# Tuning an antibody against a WYL domain-containing protein

The target is a WYL domain-containing protein from Parabacteroides sp. TM07-1AC, possibly just one domain of it. Its binding site consists mainly of β-strands, bordered by loops and a helix. The binder is an antibody Fv, numbered sequentially along each chain.

Target sequence: MRIIAKYGFLPWSRWKILFIGEQTLLPSPDITPEHFYKNCFGIIRDNKQPEKIILKVYKEQVDYVRSLPLHHSQQEVETGDGYAIFQYYIRPSFDFIQQLLWHRENMEVLQPASLRKEVYSILQQLLSRYQ

Starting antibody: VH: QVQLTESGPGLVAPSQSLSITCTVSGFSLTSYFVHWVRQPPGKGLEWLVVIPMDGNTKYNSALKSRLSISKDNSKSQVFLKMNSLQTDDTAMYYCARDGPESYWGQGTTLTVSS VL: DIELTQSPATLSVTPGDSVSLSCRASQSVYVILHWYQQKSHESPRLLIKYANKLASGIPSRFSGSGSGTDFTLSINSVETEDFGMYFCQQEDGGILTFGGGTKLEIK

Structure prediction before any mutation:
């Protein structure tokens, strides 16, 4: 029986490569939690690559996002009446998508088009459940 | 002060390779994307490539087979290489920083001629 | 692949005229459309970002409008320093596309 080791689901303080049989896999001296998670939104690391993401944030959520950045790559690139636009460089993993949806109608993906389409598909499926 | 400066060979023979360097100051290559854009004489702007903070590059699909890009974060330098040069690769080559504010280098001219 | 079509290719005007330059996208780019000015022997300079926001240091005689596929750059009372090339640009995931440009020249 084989045990498959994973990164990404352990608490930071307990980060390590898990073991297979009697052999111990030690973490590489070059692998740190900061290095491993640099372009992740949270602790989920899936097969998606980091992407430049442009979000439009509306109303009172603008000040919330300013005071509590979603990710350390956050840059405010434009401000308008009742909104601001932020850019990020992160993996658009499911936890990031959950955060987008948590803000309901006050957060909109402008780019990349692939992520905007993915969110649109989720919203269409949700709408169909309420019909 | 944010500044980008391109340097390259100026004149190159057909079928040879181009190597040009963008040296940046006033910002870190670990925090910003850098683009290469070229402009043939009297013509418009053509995007070539972007190198993100993590080095996971994206290329103009028409030129991808001839382009490579790399960077040295500690030297604040971005390197563009283009193989198999032809006369229609003659252009001004710019590097530019992505982000909330737009910064472009002054450009470096490449002439491909025998 | 998204294409940007600028019109007219050339616009000849007298200083003091007001002009509009058009950029049409082959599919919606929402508001991710920027305008650049390029004077002779200079690097491009950002004028308008996100369709309608003046970039830092740009005179108020410049304005942008539009969304989706149809965008306009307007110059109210053209000054002699405004002659040169104008490019629209869109982006998707870090990939850039430029329009073919409009040359604004003195009549």
């Amino acid at each position: 029986m084989r045990i498959i080791a994973k990164y990404g689901f352990l608490p930071w303080s307990r980060w390590k490569i898990l073991f297979i049989g009697e052999q111990t896999l030690l973490p590489s001296p070059d692998i740190t939690p900061e290095h491993f998670y640099k372009n992740c939104f949270g602790i989920i690391r899936d097969n998606k690559q980091p992407e430049k993401i442009i979000l439009k944030v509306y109303k009172e959520q603008v000040d919330y996002v300013r005071s509590l950045p979603l990710h350390h790559s956050q840059q405010e690139v434009e401000t308008g009446d009742g909104y601001a636009i932020f850019q990020y460089y992160i993996r658009p993993s499911f936890d990031f998508i959950q955060q987008l949806l948590w803000h309901r109608e006050n957060m909109e993906v402008l780019q990349p088009a692939s992520l905007r389409k993915e969110v649109y598909s989720i919203l269409q499926q949700l709408l169909s459940r309420y019909q | 002060q944010v500044q980008l400066t391109e340097s390259g060979p100026g004149l190159v023979a057909p079928s040879q390779s181009l190597s040009i360097t963008c040296t940046v100051s006033g910002f870190s290559l670990t925090s910003y994307f850098v683009h290469w854009v070229r402009q043939p004489p009297g013509k418009g702007l053509e995007w070539l490539v972007v190198i993100p903070m993590d080095g996971n590059t994206k290329y103009n699909s028409a030129l991808k087979s001839r382009l490579s890009i790399s960077k040295d974060n500690s030297k604040s330098q971005v390197f563009l290489k283009m193989n198999s040069l032809q006369t229609d690769d003659t252009a001004m080559y710019y590097c530019a920083r992505d982000g909330p504010e737009s910064y472009w280098g002054q450009g470096t001219t490449l002439t491909v001629s025998s | 692949d998204i294409e940007l079509t600028q019109s007219p290719a050339t616009l000849s005007v007298t200083p003091g005229d007001s002009v509009s330059l058009s950029c049409r996208a082959s599919q919606s780019v929402y508001v991710i459309l920027h305008w650049y000015q390029q004077k002779s022997h200079e690097s491009p300079r950002l004028l308008i970002k996100y369709a309608n926001k003046l970039a830092s240091g740009i005179p108020s005689r410049f304005s942008g409008s539009g969304s989706g596929t149809d965008f306009t750059l307007s110059i109210n009372s053209v000054e002699t320093e405004d002659f040169g090339m104008y490019f629209c640009q869109q982006e998707d995931g870090g990939i850039l596309t430029f329009g073919g440009g409009t040359k604004l020249e003195i009549k």

All structures and binding effects here come from computation, not experiment. Antibody residues are labelled heavy or light, and unlabelled residues are the target's. Each candidate is compared with the template, the best design so far.

## The light-chain loops

We begin with valine in place of light Ile32, which rests against Ile54, Leu110 and Gln111. Predicted binding is better, and this becomes the template. Valine keeps Leu110 and Gln111, while light Val31 reaches Leu110 and heavy Lys58 gains a salt bridge with Glu51. The shorter side chain may let the antibody settle closer.

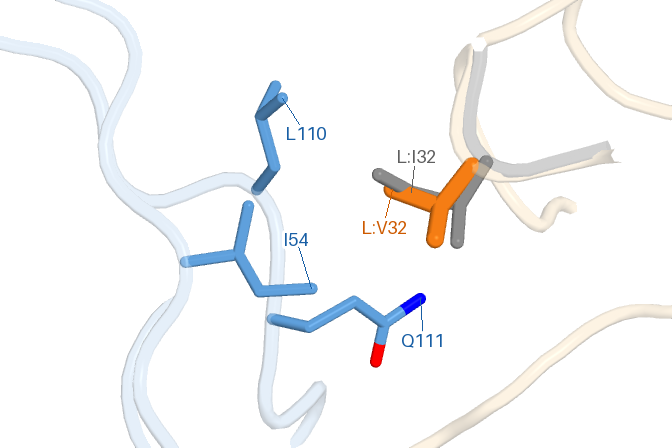
Valine in place of light Ile32 near Ile54, Leu110 and Gln111, with the old side chain gray, the new one orange and target residues blue. Here and below, any dashes link polar atoms that lie close in one sampled model; the discussion ignores those that don't recur across predictions.

Next comes isoleucine in place of light Val29, which only grazes Gln111. This form is predicted to grip just as tightly, so the template stands. Isoleucine also just brushes Gln111, apparently adding little.

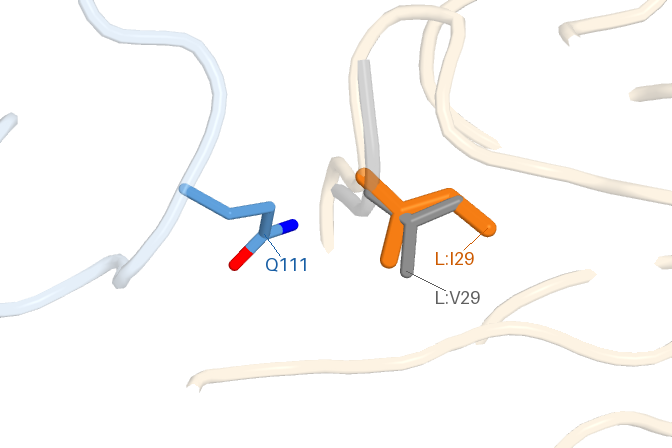
Isoleucine in place of light Val29, near Gln111.

## Around Lys52 and Gln111

One candidate combines tryptophan in place of heavy Asp98, phenylalanine in place of light Asp92 and glutamine in place of light Gly94. Heavy Asp98 forms a salt bridge with Lys52, which light Gly94 skims. Light Asp92 touches Gln111 and hydrogen-bonds to the Ala113 backbone. The variant is a far worse predicted binder, with no reliable placement on the target. Lost polar bonds or added bulk could be responsible.

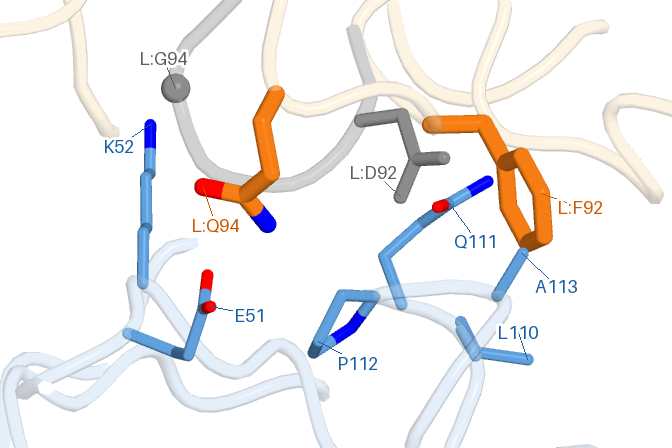
Light Phe92 and Gln94, laid onto the template's pose, with Lys52, Gln111 and Ala113.

Another puts asparagine in place of light Val29, isoleucine in place of light Glu91 and tyrosine in place of light Asp92. The glutamate touches Ile54 and pairs with Lys52. In the model, these mutations appear to compromise binding severely, leaving the pose uncertain. Again an acidic partner of Lys52 and the bond to Ala113 are removed together, so their effects cannot be separated.

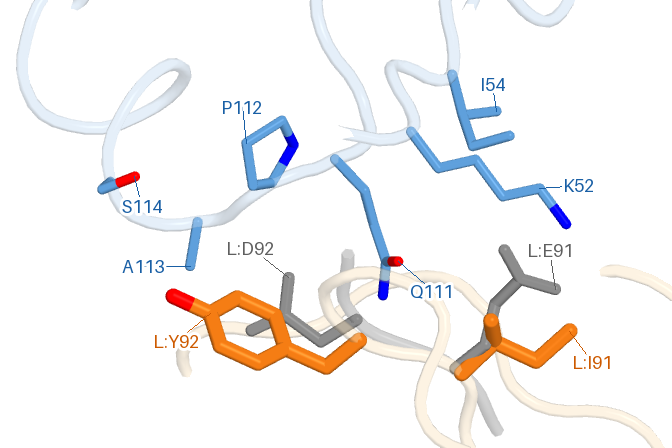
Light Tyr92 and Ile91, with Lys52, Ile54, Gln111 and Ala113.

## The strands around Val77 and Tyr89

Now consider aspartate in place of heavy Gly99, which lightly brushes Gln75, Val77 and Gln87. The prediction is looser binding, although aspartate contacts Gln87 and light Asp92 gains a backbone hydrogen bond to Gln111. The contacts do not explain the loss, but the loop may need glycine's flexibility.

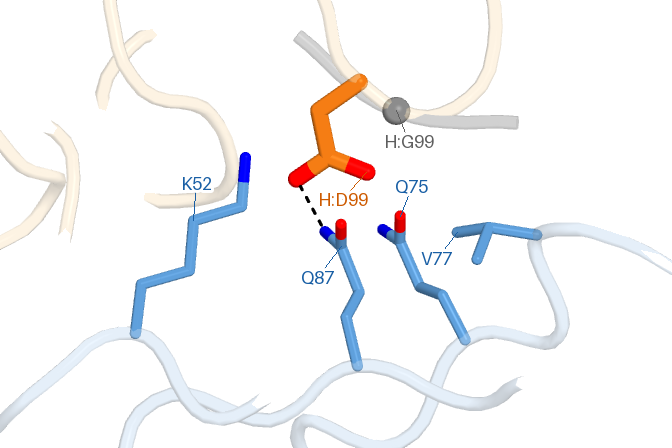
Aspartate in place of heavy Gly99, with Lys52, Gln75, Val77 and Gln87.

Methionine in place of light Tyr50 removes a ring lying against Val77, Glu78 and Ile85. Computed binding is worse than the template's. Methionine keeps Glu78 and Ile85 but trades Val77 for Ile54. A flat, rigid ring probably covers this patch better than a flexible chain.

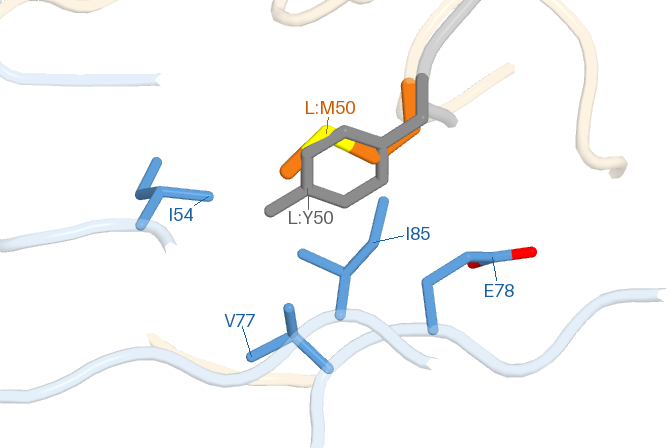
Methionine in place of light Tyr50, with Ile54, Val77, Glu78 and Ile85.

Asparagine in place of heavy Pro100 alters a residue touching Gln75 and Val77. The expected grip is unchanged, and proline stays. Asparagine keeps only Val77, while heavy Asp98 gains a hydrogen bond to Gln87, perhaps an even exchange.

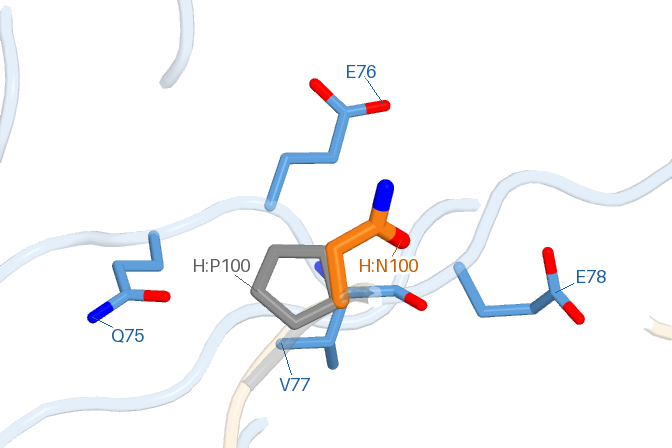
Asparagine in place of heavy Pro100, beside Gln75, Glu76, Val77 and Glu78.

Leucine in place of heavy Phe33 takes away a ring that meets Lys52 and Tyr89. The variant is as good a predicted binder as the template, which is retained. Leucine makes no lasting target contact, but heavy Asp98 now also leans against Lys52, possibly compensating.

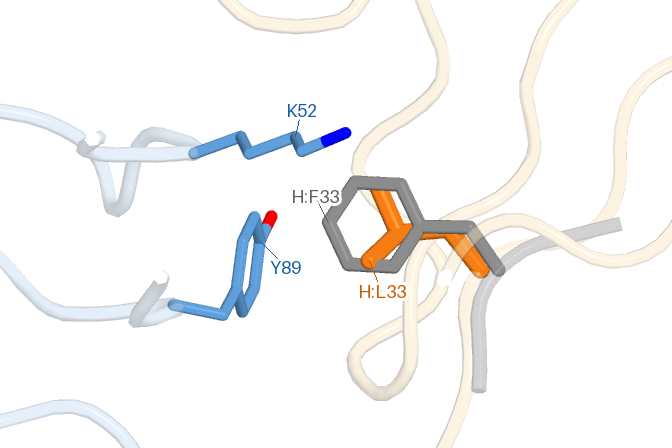
Leucine in place of heavy Phe33, with Lys52 and Tyr89.

## The Leu110 patch and the edge near Glu78

Alanine in place of light Val32 trims the side chain contacting Leu110 and Gln111. This appears to weaken modelled binding. Alanine loses Leu110, and light Asp92 no longer rests on Gln111. The position seems to have a preferred size, with isoleucine too large and alanine too small.

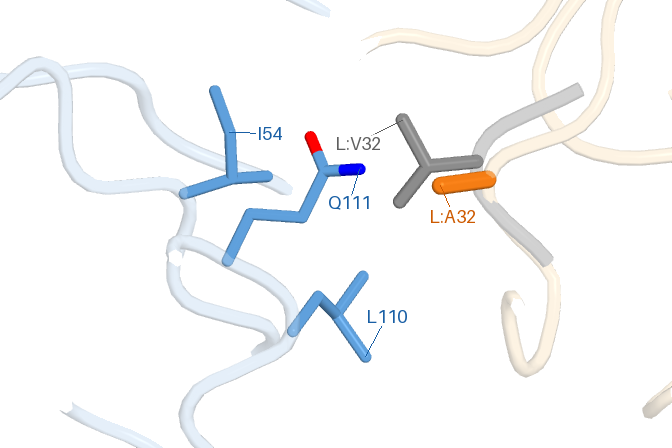
Alanine in place of light Val32, with Ile54, Leu110 and Gln111.

Arginine in place of heavy Pro100 revisits the contact with Gln75 and Val77. Binding is predicted to tighten, making this the new template. Arginine keeps Val77, forms a salt bridge with Glu76 and hydrogen-bonds to Thr79. Heavy Asp98 again bonds to Gln87, but that also happens with asparagine, so the gain probably comes from a long, positive side chain reaching this acidic edge.

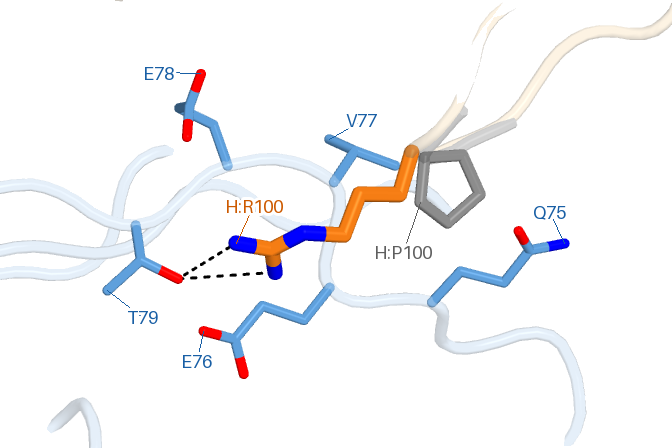
Arginine in place of heavy Pro100, with Glu76, Val77, Glu78 and Thr79.

The next candidate has aspartate in place of light Tyr30, threonine in place of light Val32 and leucine in place of light Lys53. The originals touch Arg116, the Leu110–Gln111 pair and Glu78, respectively. Predicted binding falls below the template's. Aspartate pairs with Arg116 but sits near the like-charged Glu108. Threonine loses Leu110, which light Tyr50 picks up. Leucine contacts Glu78 and Tyr83 but offers the glutamate no positive charge. Any of these mutations could contribute.

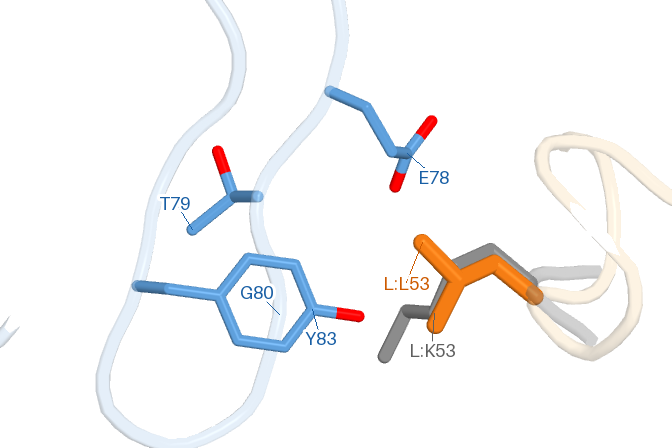
Leucine in place of light Lys53, with Glu78, Thr79, Gly80 and Tyr83.

## Polar contacts across the site

Aspartate in place of light Gly93 adds a side chain where glycine skims Glu51, Lys52, Gln111 and Pro112. The modelled grip is just as tight, and glycine stays. Aspartate hydrogen-bonds to the Lys52 backbone, and light Asp92 reaches Pro112, but repulsion from the adjacent Glu51 may cancel these gains.

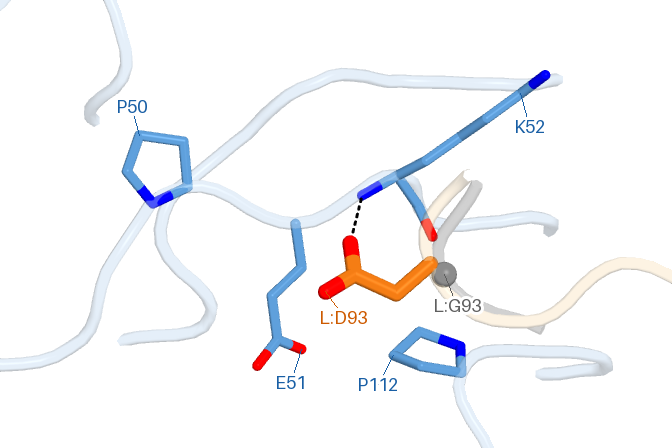
Aspartate in place of light Gly93, with Pro50, Glu51, Lys52 and Pro112.

Now combine asparagine in place of heavy Arg100, tyrosine in place of light Lys49 and tryptophan in place of light Asp92. The arginine engages Glu76, Val77 and Thr79, and the aspartate Gln111 and Ala113. The lysine, a framework residue, pairs with Glu78 and bonds to the Val77 backbone. This is a far worse predicted binder, and no dependable pose emerges. Losing both positive charges at the acidic edge is a plausible cause, as is the bulky tryptophan.

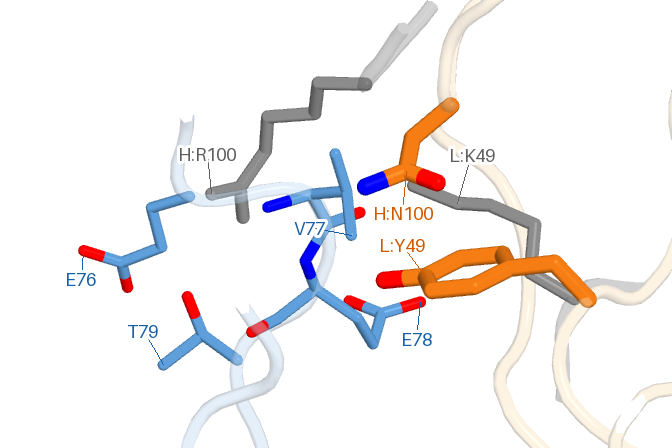
Heavy Asn100 and light Tyr49, laid onto the template's pose, with Glu76, Val77, Glu78 and Thr79.

Another combination puts glutamine in place of light Tyr30, isoleucine in place of light Val31 and aspartate in place of light Glu91. The originals contact Arg116, Leu110 and Lys52, respectively, the last through a salt bridge. The mutations appear to boost computed binding and are carried forward. Glutamine touches and hydrogen-bonds to both Arg116 and Leu110, the latter at its backbone. Isoleucine adds Lys56, aspartate preserves the salt bridge, and heavy Asn56 gains a hydrogen bond to Gln49. The credit belongs to the set, since none is tested alone.

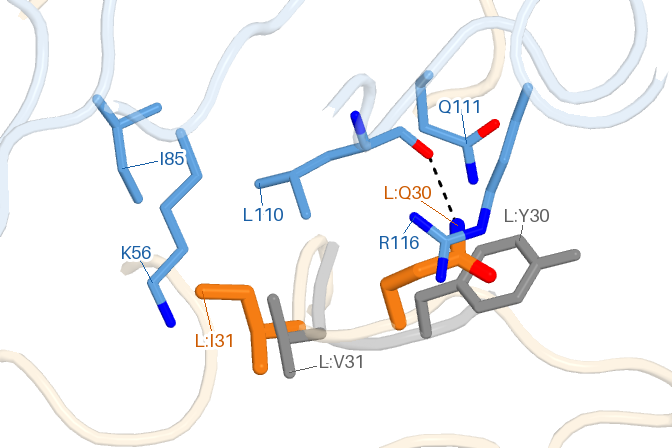
Light Gln30 and Ile31, with Lys56, Leu110, Gln111 and Arg116.

## The resulting interface

That candidate is the best overall, with a confidently modelled interface and far better predicted binding than the start. It carries heavy Arg100 and light Gln30, Ile31, Val32 and Asp91. In this model, heavy Arg100 pairs with Glu78 and bonds to the Glu76 backbone, and light Val32 regains Ile54.

Final antibody: VH: QVQLTESGPGLVAPSQSLSITCTVSGFSLTSYFVHWVRQPPGKGLEWLVVIPMDGNTKYNSALKSRLSISKDNSKSQVFLKMNSLQTDDTAMYYCARDGRESYWGQGTTLTVSS VL: DIELTQSPATLSVTPGDSVSLSCRASQSVQIVLHWYQQKSHESPRLLIKYANKLASGIPSRFSGSGSGTDFTLSINSVETEDFGMYFCQQDDGGILTFGGGTKLEIK

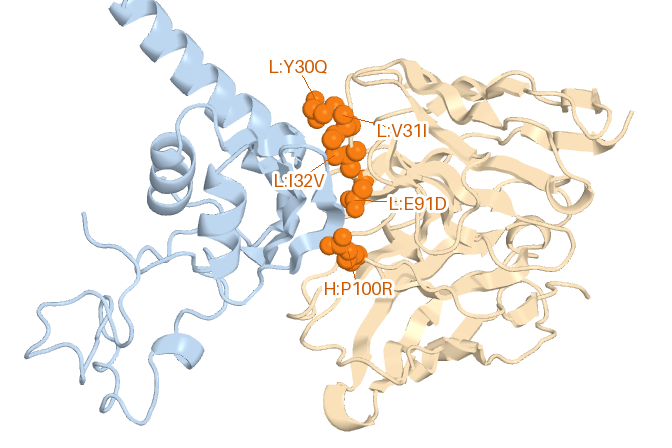
The whole final complex, with the target pale blue, the antibody pale orange and changed side chains as orange spheres.

## What this target wants

The predictions favor positive residues facing Glu76 and Glu78, namely heavy Arg100 and light Lys49, and acids facing Lys52, at heavy 98 and light 91. They favor valine at light 32 against Leu110, tyrosine at light 50 over Val77 and Ile85, and glycine over aspartate at heavy 99. Light Gln30 and Ile31 suit the Leu110 region as part of a set. Heavy Pro52, Met53 and Asp54 hold Tyr89, though none is varied.

The models suggest caution with new acids beside Glu51 or Glu108, and with removing salt bridges. Every candidate with an aromatic in place of light Asp92 is predicted to bind far worse, always alongside other mutations, so keeping that aspartate is the safer choice.